Design review of a nanobody against a pyridoxamine 5'-phosphate oxidase-like protein

The target, a pyridoxamine 5'-phosphate oxidase-like protein from Microbacteriaceae: MSDVESDPVALLTEEDCWALLERGALGRLAVAVDGVVDLYPVNYAVDRRRILFKTNPGTKLAALTVNRHVAFEIDGTDEQSAWSVVVKGEARPLETMAEQFDAERLPIVSWLPTAKSRVVVLVPTSVSGRGFLRGEEPDAAWY

The starting binder, a 113-residue nanobody: DVQLQASGGGSVQAGGSLRLSCVASQNLSRFYLLGWYRQVPGSQRERVALIIAGVIIYAGSVEGRFTISRDNAKNSIYLQMNNLKPEDSAVYYCRAAGRENYWGQGTQVTVSS

Here is the predicted structure of the unmutated complex.
């Protein structure tokens, strides 16, 4: 039976990844079209292990998040270390009135109080997380 | 090489408190992850509390009752356990991860009803 201490040092469990995601509010969404990758900062919320964010209608981001496979990333640092979490999955706008009503209760930031925004959901297909040491000048034995 | 020495376990009645300690043989700044896990016989080891680059994460079953902390000057990691329940009974292991992953030897916590 494998356990956490026998895995490669850099891996976080899926539970840890979601705990980190639930504490955050800003991430980076990557979308690829015809081999070109665009990267968008988005404010987000977590609901039932899905990532939700708002888009403004008519923007490139709103157009690119209709039934498209995407990657979403968050990270954090302190003086000695860093971590990152990547979620891959499919992004789509919320489609049903029940979904839209439920999303109105989530703490997703609205940038324009008079503008009608759309909520996009990222339904995950994978979640992975890694930890890193930073800071100290490496000695020659590490290269 | 890093050694982790866990201590502070024991027997306590439900509702009681214990404080676990874990002393590292090296500076804690060498690790991006410090934590406490627990295991009952026949089950997988489960996360109790982690510090990852300054972010603290608790298992839902212990949030509000347990507090993880560190003292860099003493190279020590602590787990303050309050309002203990019989389901908290387990061997508790400390963990430190950096370039390599290190575990303490474990300390038994037994909570009687």
């Amino acid at each position: 039976m494998s356990d956490v201490e026998s895995d490669p040092v850099a891996l976080l469990t899926e539970e840890d990844c979601w705990a980190l995601l639930e504490r955050g509010a800003l991430g980076r969404l990557a979308v690829a079209v015809d081999g070109v990758v665009d990267l968008y900062p988005v404010n987000y919320a977590v609901d039932r292990r899905r990532i939700l964010f708002k888009t403004n209608p008519g923007t490139k981001l709103a157009a690119l998040t209709v039934n498209r496979h995407v990657a979403f990333e968050i990270d954090g640092t302190d003086e000695q270390s860093a971590w990152s979490v990547v979620v891959k999955g499919e992004a789509r706008p919320l489609e049903t009135m029940a979904e839209q009503f439920d999303a109105e209760r989530l703490p997703i930031v609205s940038w324009l109080p008079t503008a009608k925004s759309r909520v996009v959901v990222l339904v995950p297909t994978s979640v992975s997380g890694r930890g890193f040491l930073r800071g100290e000048e490496p000695d020659a034995a590490w290269y | 090489d890093v050694q982790l020495q866990a201590s502070g376990g024991g027997s306590v009645q439900a509702g009681g408190s214990l404080r676990l300690s874990c002393v590292a043989s090296q500076n804690l700044s060498r690790f991006y992850l410090l934590g406490w896990y627990r295991q009952v016989p026949g089950s997988q080891r489960e996360r109790v509390a982690l510090i990852i680059a300054g972010v603290i994460i608790y298992a839902g079953s212990v949030e509000g009752r347990f507090t993880i902390s560190r003292d860099n000057a003493k190279n020590s990691i602590y787990l303050q356990m309050n309002n203990l329940k019989p389901e908290d009974s387990a061997v508790y292991y400390c963990r430190a991860a950096g370039r390599e992953n290190y575990w303490g030897q474990g300390t038994q916590v037994t909570v009687s009803s």

The site on the target spanned a helix (D16, A19, L20, R23), strand segments (D78, S81 to W83, G131 to L133) and a loop near the N-terminus (D7 to T13). At the start, the binder's CDR2 lay against the helix and the strands around W83, CDR1 met G131, and CDR3 reached W142. Residues are numbered sequentially along each chain, not by an antibody scheme. All structures and binding outcomes here were computed, and none was measured.

Round 1 tried I52Y/R95K. The binder's I52, in CDR2, rested on target L20 and W83, while R95, in CDR3, had no consistent partner. The predicted consequence for complex formation was a loss, and the starting sequence remained the working design. The variant could not be placed reliably on the target. Tyrosine may have been too bulky for the space beside L20 and W83, but the two swaps were not separated.

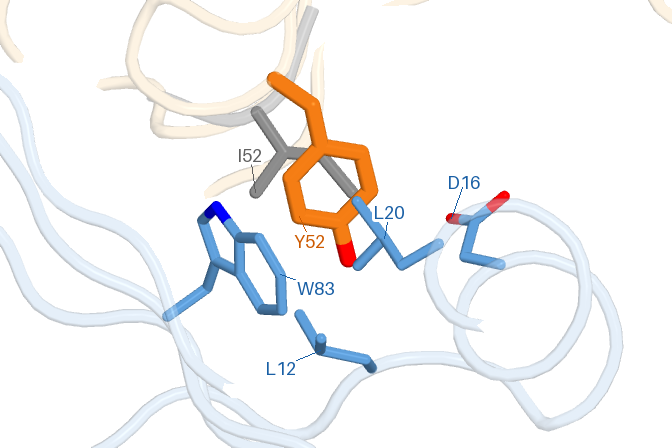
I52Y beside target L12, D16, L20 and W83, with the old side chain in gray, the new one in orange and target residues in blue. Only one of the repeated predictions is pictured each time, with dashes for its possible hydrogen bonds; a bond that most other predictions lack is treated as absent in the text.

Round 2 made Y32R in CDR1, where the tyrosine lay against target G131. Modelled binding was impaired, and the swap was dropped. No dependable pose emerged. Glycine leaves the strand's backbone open to close packing, and a flexible, charged arginine probably covered that surface less well than a ring.

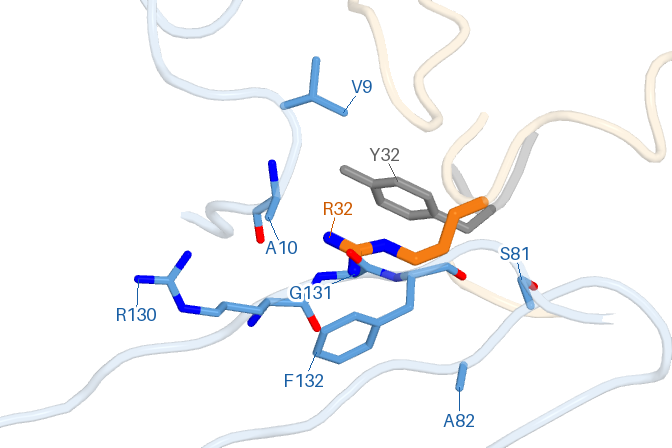
Y32R laid onto the earlier design's pose, near target A10, S81, R130, G131 and F132.

Round 3 tested I56W in CDR2, where the isoleucine only grazed target R23. The computed verdict was that it made little difference, so I56 stayed. W56 formed a backbone hydrogen bond to R23. Such a bond needs no particular side chain, and the large ring apparently found nothing to add.

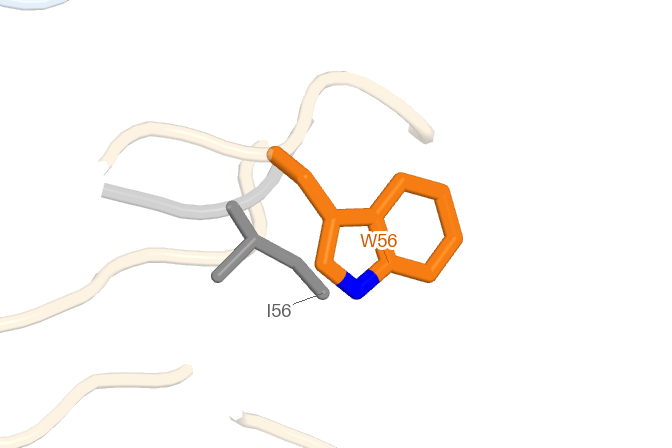
I56W, with no target residue close enough to be drawn.

Round 4 introduced R99Y in CDR3, replacing an arginine that leaned on target W142. The variant was predicted to bind about as tightly as before and was not kept. Y99 lay on target L133 instead, which suggested an even trade of one packing contact for another.

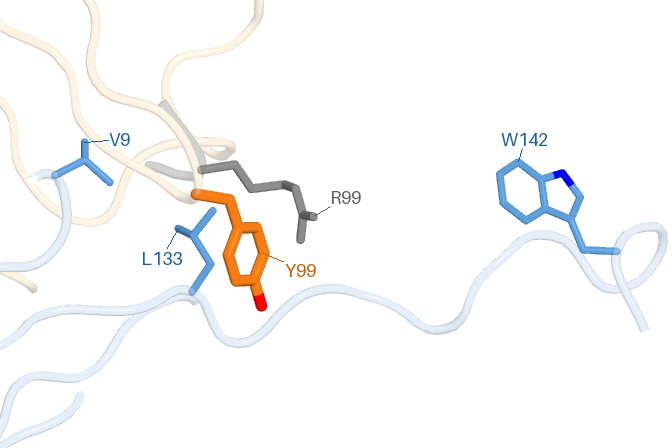
R99Y with target V9, L133 and W142.

Round 5 made L33Y in CDR1, where the leucine just reached target L12. The model put affinity higher than before, and this became the working design. Y33 brushed target D16, and binder I56 gained a backbone hydrogen bond to target R23. The tyrosine's own light contact hardly explained the gain, which may have come from better seating of the neighbouring loops.

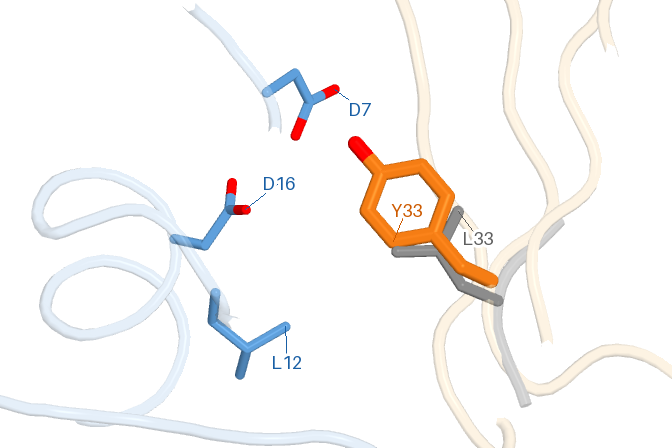
L33Y with target D7, L12 and D16.

Round 6 examined Y33I/V55P. Binder Y33 had been skimming target D16, and V55, in CDR2, sat on L20 and W83. Predicted binding was diminished, and the pair was set aside. I33 met target L12, and P55 touched L20, R23 and W83, but binder Y32 lost target F132 and binder I52 lost L12 and W83. Proline restricts the backbone and may have distorted CDR2, though removing Y33 could also have contributed.

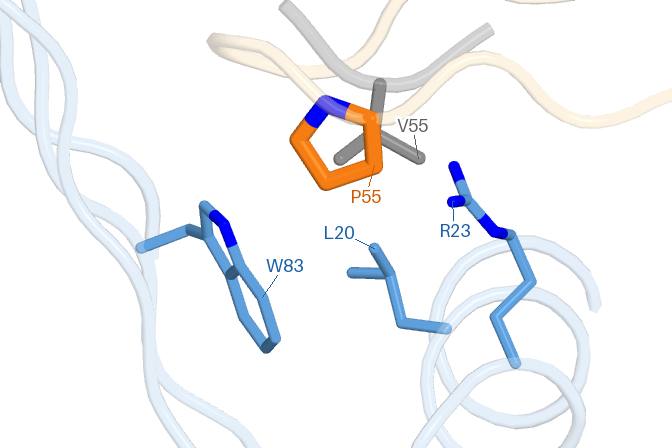
V55P with target L20, R23 and W83.

Round 7 combined Y32L/A53D. Binder Y32 covered target G131, F132 and L133, and A53, in CDR2, fitted against S81, A82 and W83. The result was a large predicted loss, and neither swap was retained. The model found no convincing arrangement for the complex. Burying a carboxylate in the alanine's snug position was a plausible cause, although this round alone could not assign the blame.

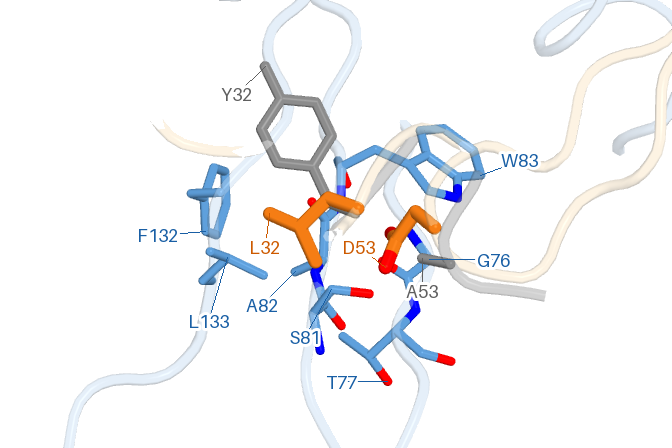
Y32L/A53D laid onto the earlier design's pose, near target S81, A82, W83, F132 and L133.

Round 8 tried Y32F, taking the hydroxyl off the ring that lay across target G131 to L133. Modelled binding was essentially preserved, and the working design kept Y32. F32 contacted target A10, L12 and G131, while binder I52 lost L12. The hydroxyl therefore seemed dispensable, consistent with a mainly nonpolar role for this position.

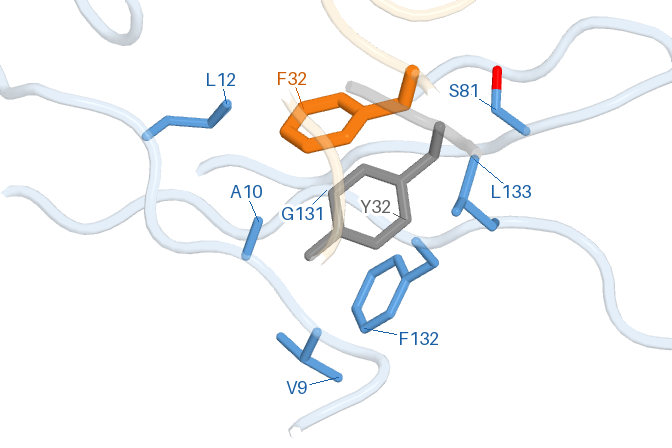
Y32F with target A10, L12 and G131 to L133.

Round 9 made F31R/Y32Q/I57H. In CDR1, F31 lightly touched target L133 and Y32 covered G131 to L133; in CDR2, I57 rested on A19 and L20 of the helix. The computed verdict was strongly detrimental, and the variant was discarded. It gave no trustworthy pose. Each swap put a more polar group against largely nonpolar surface, a likely cost that could not be divided among them.

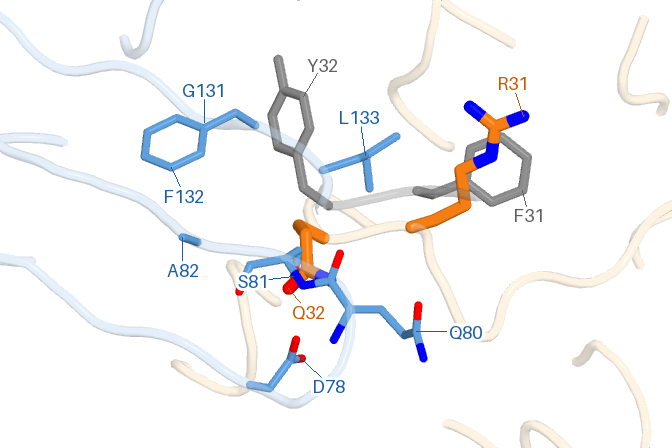
F31R/Y32Q laid onto the earlier design's pose, near target D78, Q80, S81 and G131 to L133.

Round 10 tested Y32L/Y33L/G98Y. Binder Y32 lay on target G131 to L133, Y33 grazed D16, and G98, in CDR3, made no lasting contact. This sequence was predicted to bind far more tightly and became the working design. The binder shifted its pose. Y98 settled against target A10, F132 and L133 and hydrogen-bonded to the L133 backbone. L32 held G131 and L133, L33 met L12 and D16, and binder A53 drew away from target S81 and A82. The tyrosine, adding both a ring and a hydrogen bond where there had been no side chain, was the likeliest contributor, but it was not tested alone. The gain came despite the reversal of round 5, so Y33 was evidently not essential.

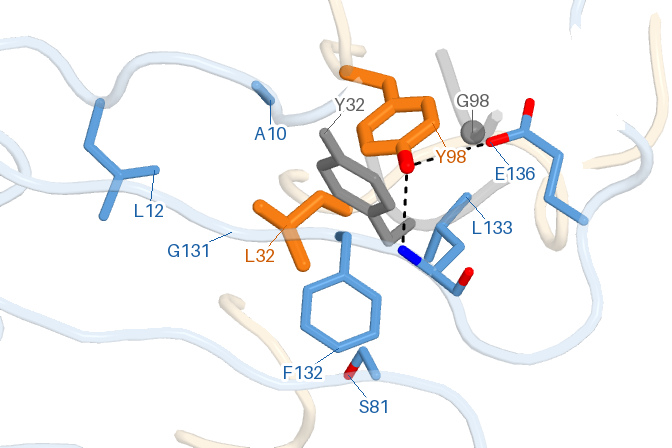
Y32L/G98Y with target A10, L12, S81 and G131 to L133.

Round 11 introduced L32E/R99G. Binder L32 sat on target G131 and L133, and R99 now hydrogen-bonded to the backbone of target D7. The model left affinity far lower than before, and the working design stood. No reliable complex was obtained. As with arginine in round 2, a charge at position 32 probably suited the nonpolar patch poorly, while glycine at 99 may have loosened CDR3 and its hold on D7.

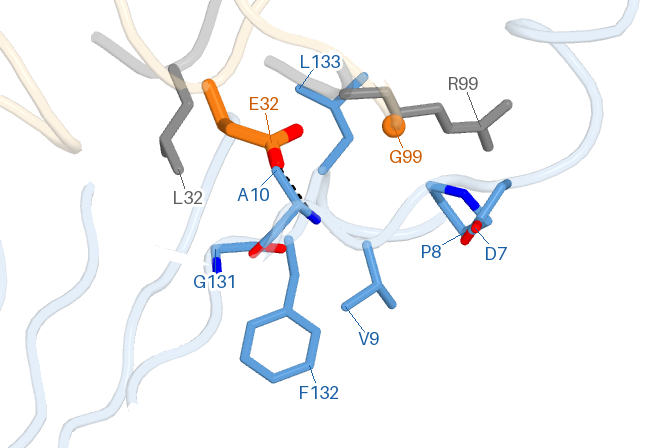
L32E/R99G with target D7 to A10 and G131 to L133.

Round 12 examined I52D/Y98L. Binder I52 touched target L20, and Y98 lay against A10, F132 and L133, with its hydrogen bond to the L133 backbone. Predicted binding was greatly diminished, and both swaps were rejected. The binder's placement became uncertain. Aspartate brought charge to a hydrophobic contact, and leucine lacked the tyrosine's ring and hydroxyl, so either or both could have been responsible.

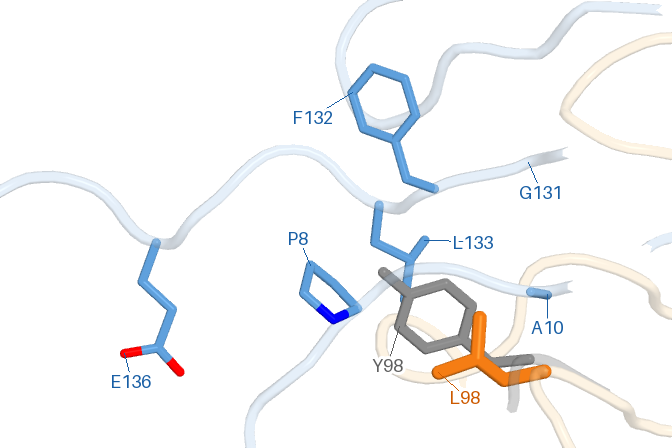
Y98L with target P8, A10, F132 and L133.

Round 13 made S29T/L32M/R95N. Binder S29, in CDR1, brushed target L133, L32 rested on G131 and L133, and R95 by now formed a salt bridge with D16. The modelled consequence was a loss, and nothing was carried forward. T29 reached target Q80 and M32 spread over S81, W83, G131 and F132, but N95 had no stable partner. Binder L33 lost target D16 and I57 lost R23, while framework R47 gained salt bridges to target E15 and D16. Losing the R95 charge pair may have outweighed the new contacts, though no swap was isolated.

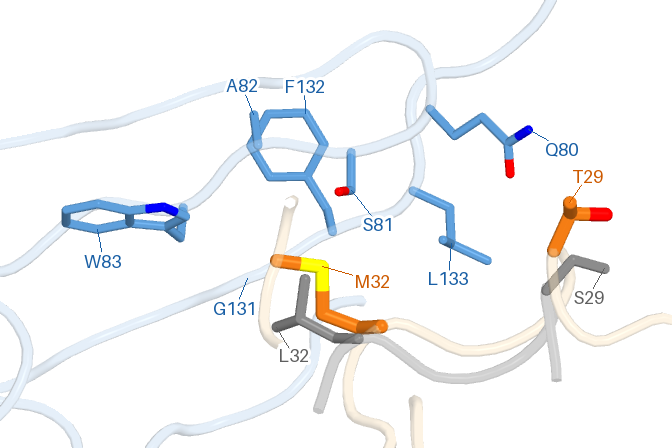
S29T/L32M with target Q80, S81, W83 and G131 to L133.

Round 14 tried A53S/R99H. Binder A53 was only loosely in touch with target D78, S81 and W83, and R99 bonded to the D7 backbone. Predicted binding was improved, and both swaps entered the working design. S53 hydrogen-bonded to target S81. H99 kept the bond to D7 and also lay along P8, V9 and A10, although binder L33 lost target L12. A small hydroxyl seemed to suit the polar S81, and a compact ring the loop, but their shares of the gain were unresolved.

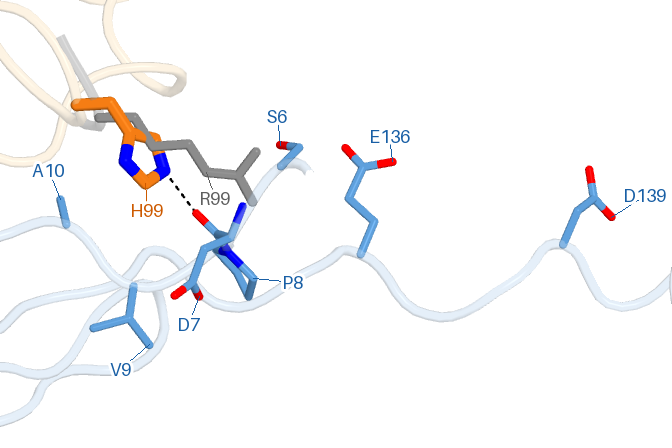
R99H with target D7, P8, V9 and A10.

Round 15 tested V55W/H99R. Binder V55 leaned on target R23, and H99 ran along D7 to A10. The computed effect was inconsequential, so the working design was unchanged. W55 touched target L20, R23, G24 and W83. R99 retained D7 and A10 but gave up P8 and V9, and binder I52 lost target L12. A gain at 55 may have offset a loss at 99, or both swaps may have mattered little.

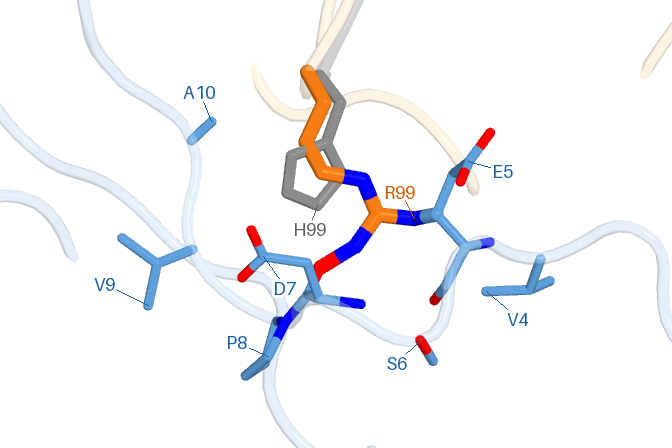
H99R with the target stretch from V4 to A10.

Round 16 made S53H, replacing the serine that hydrogen-bonded to target S81. The variant was predicted to bind more loosely, and S53 stayed. H53 hydrogen-bonded to target Q80 and pressed against Q80, S81 and L133, but the bond to S81 was gone and binder I52 lost target L12. Despite its wider reach, the ring probably held CDR2 away from its preferred seat, suggesting that this position needed a small residue.

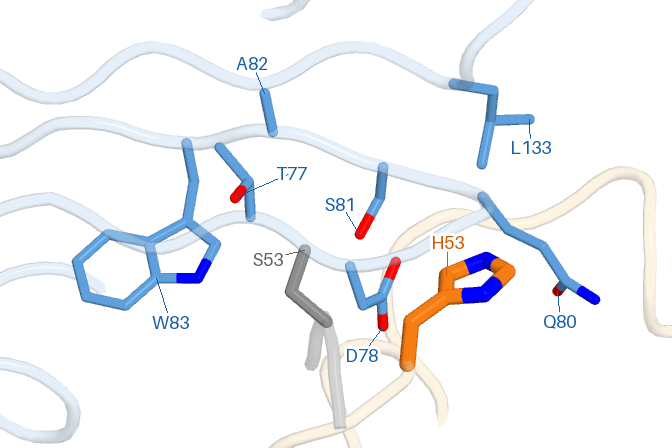
S53H with target D78, Q80, S81, W83 and L133.

Round 17 introduced G54N in CDR2, where the glycine made a backbone hydrogen bond to target D78. The model left affinity about where it was, and G54 was retained. N54 kept that bond and added packing against D78, and binder S53 gained a hydrogen bond to the same residue. These extra polar contacts may only have repaid the cost of displacing water.

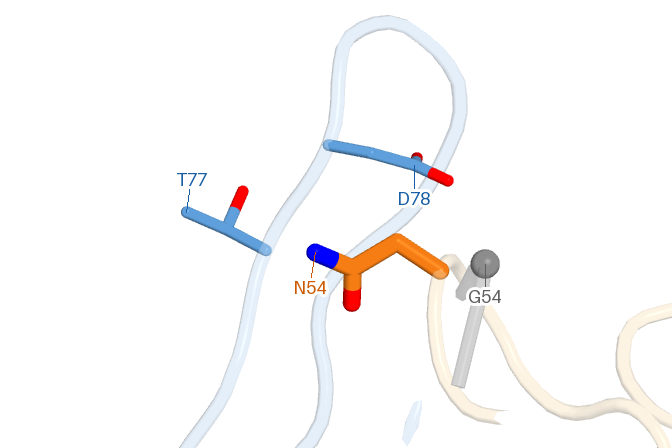
G54N with target T77 and D78.

The best design overall came from round 14. It differed from the start by Y32L/A53S/G98Y/R99H and was predicted to bind far better, with a confidently modelled interface.

Its sequence: DVQLQASGGGSVQAGGSLRLSCVASQNLSRFLLLGWYRQVPGSQRERVALIISGVIIYAGSVEGRFTISRDNAKNSIYLQMNNLKPEDSAVYYCRAAYHENYWGQGTQVTVSS

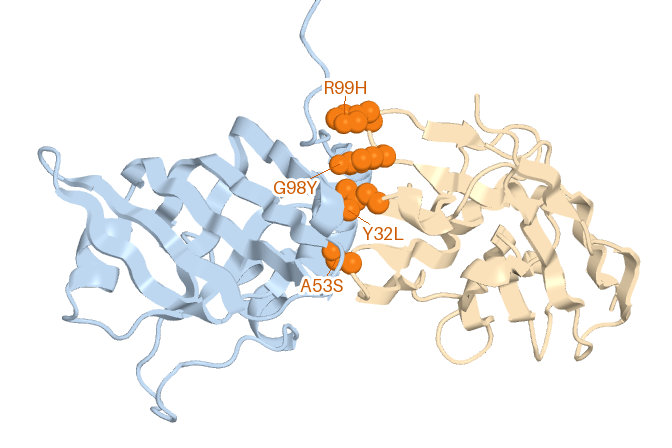
The whole final complex, with the target in pale blue, the binder in pale orange and the side chains of Y32L/A53S/G98Y/R99H as orange spheres.

Taken together, the predictions favored a binder that covered two largely nonpolar patches on this target. Binder I52 and I57 served the one formed by L12, A19, L20 and W83, and L32 and Y98 served the one formed by A10 and G131 to L133. Position 32 accommodated leucine or an aromatic ring, while tyrosine at 98 offered both packing and hydrogen bonds to the target backbone at P8 and L133.

Around these patches, the favored design had a small hydrogen-bonding residue at 53 facing target S81, arginine at 95 paired with D16, and histidine at 99 along D7 to A10. Positions 54 and 56 bonded through backbone to target D78 and R23, and accepted larger side chains without predicted benefit. The clearest things to avoid were arginine at 32 and bulk at 53. Combined swaps also argued, less directly, against acidic residues at 32, 52 or 53, tyrosine at 52, proline at 55, more polar residues at 31, 32 and 57, and replacing R95 or Y98.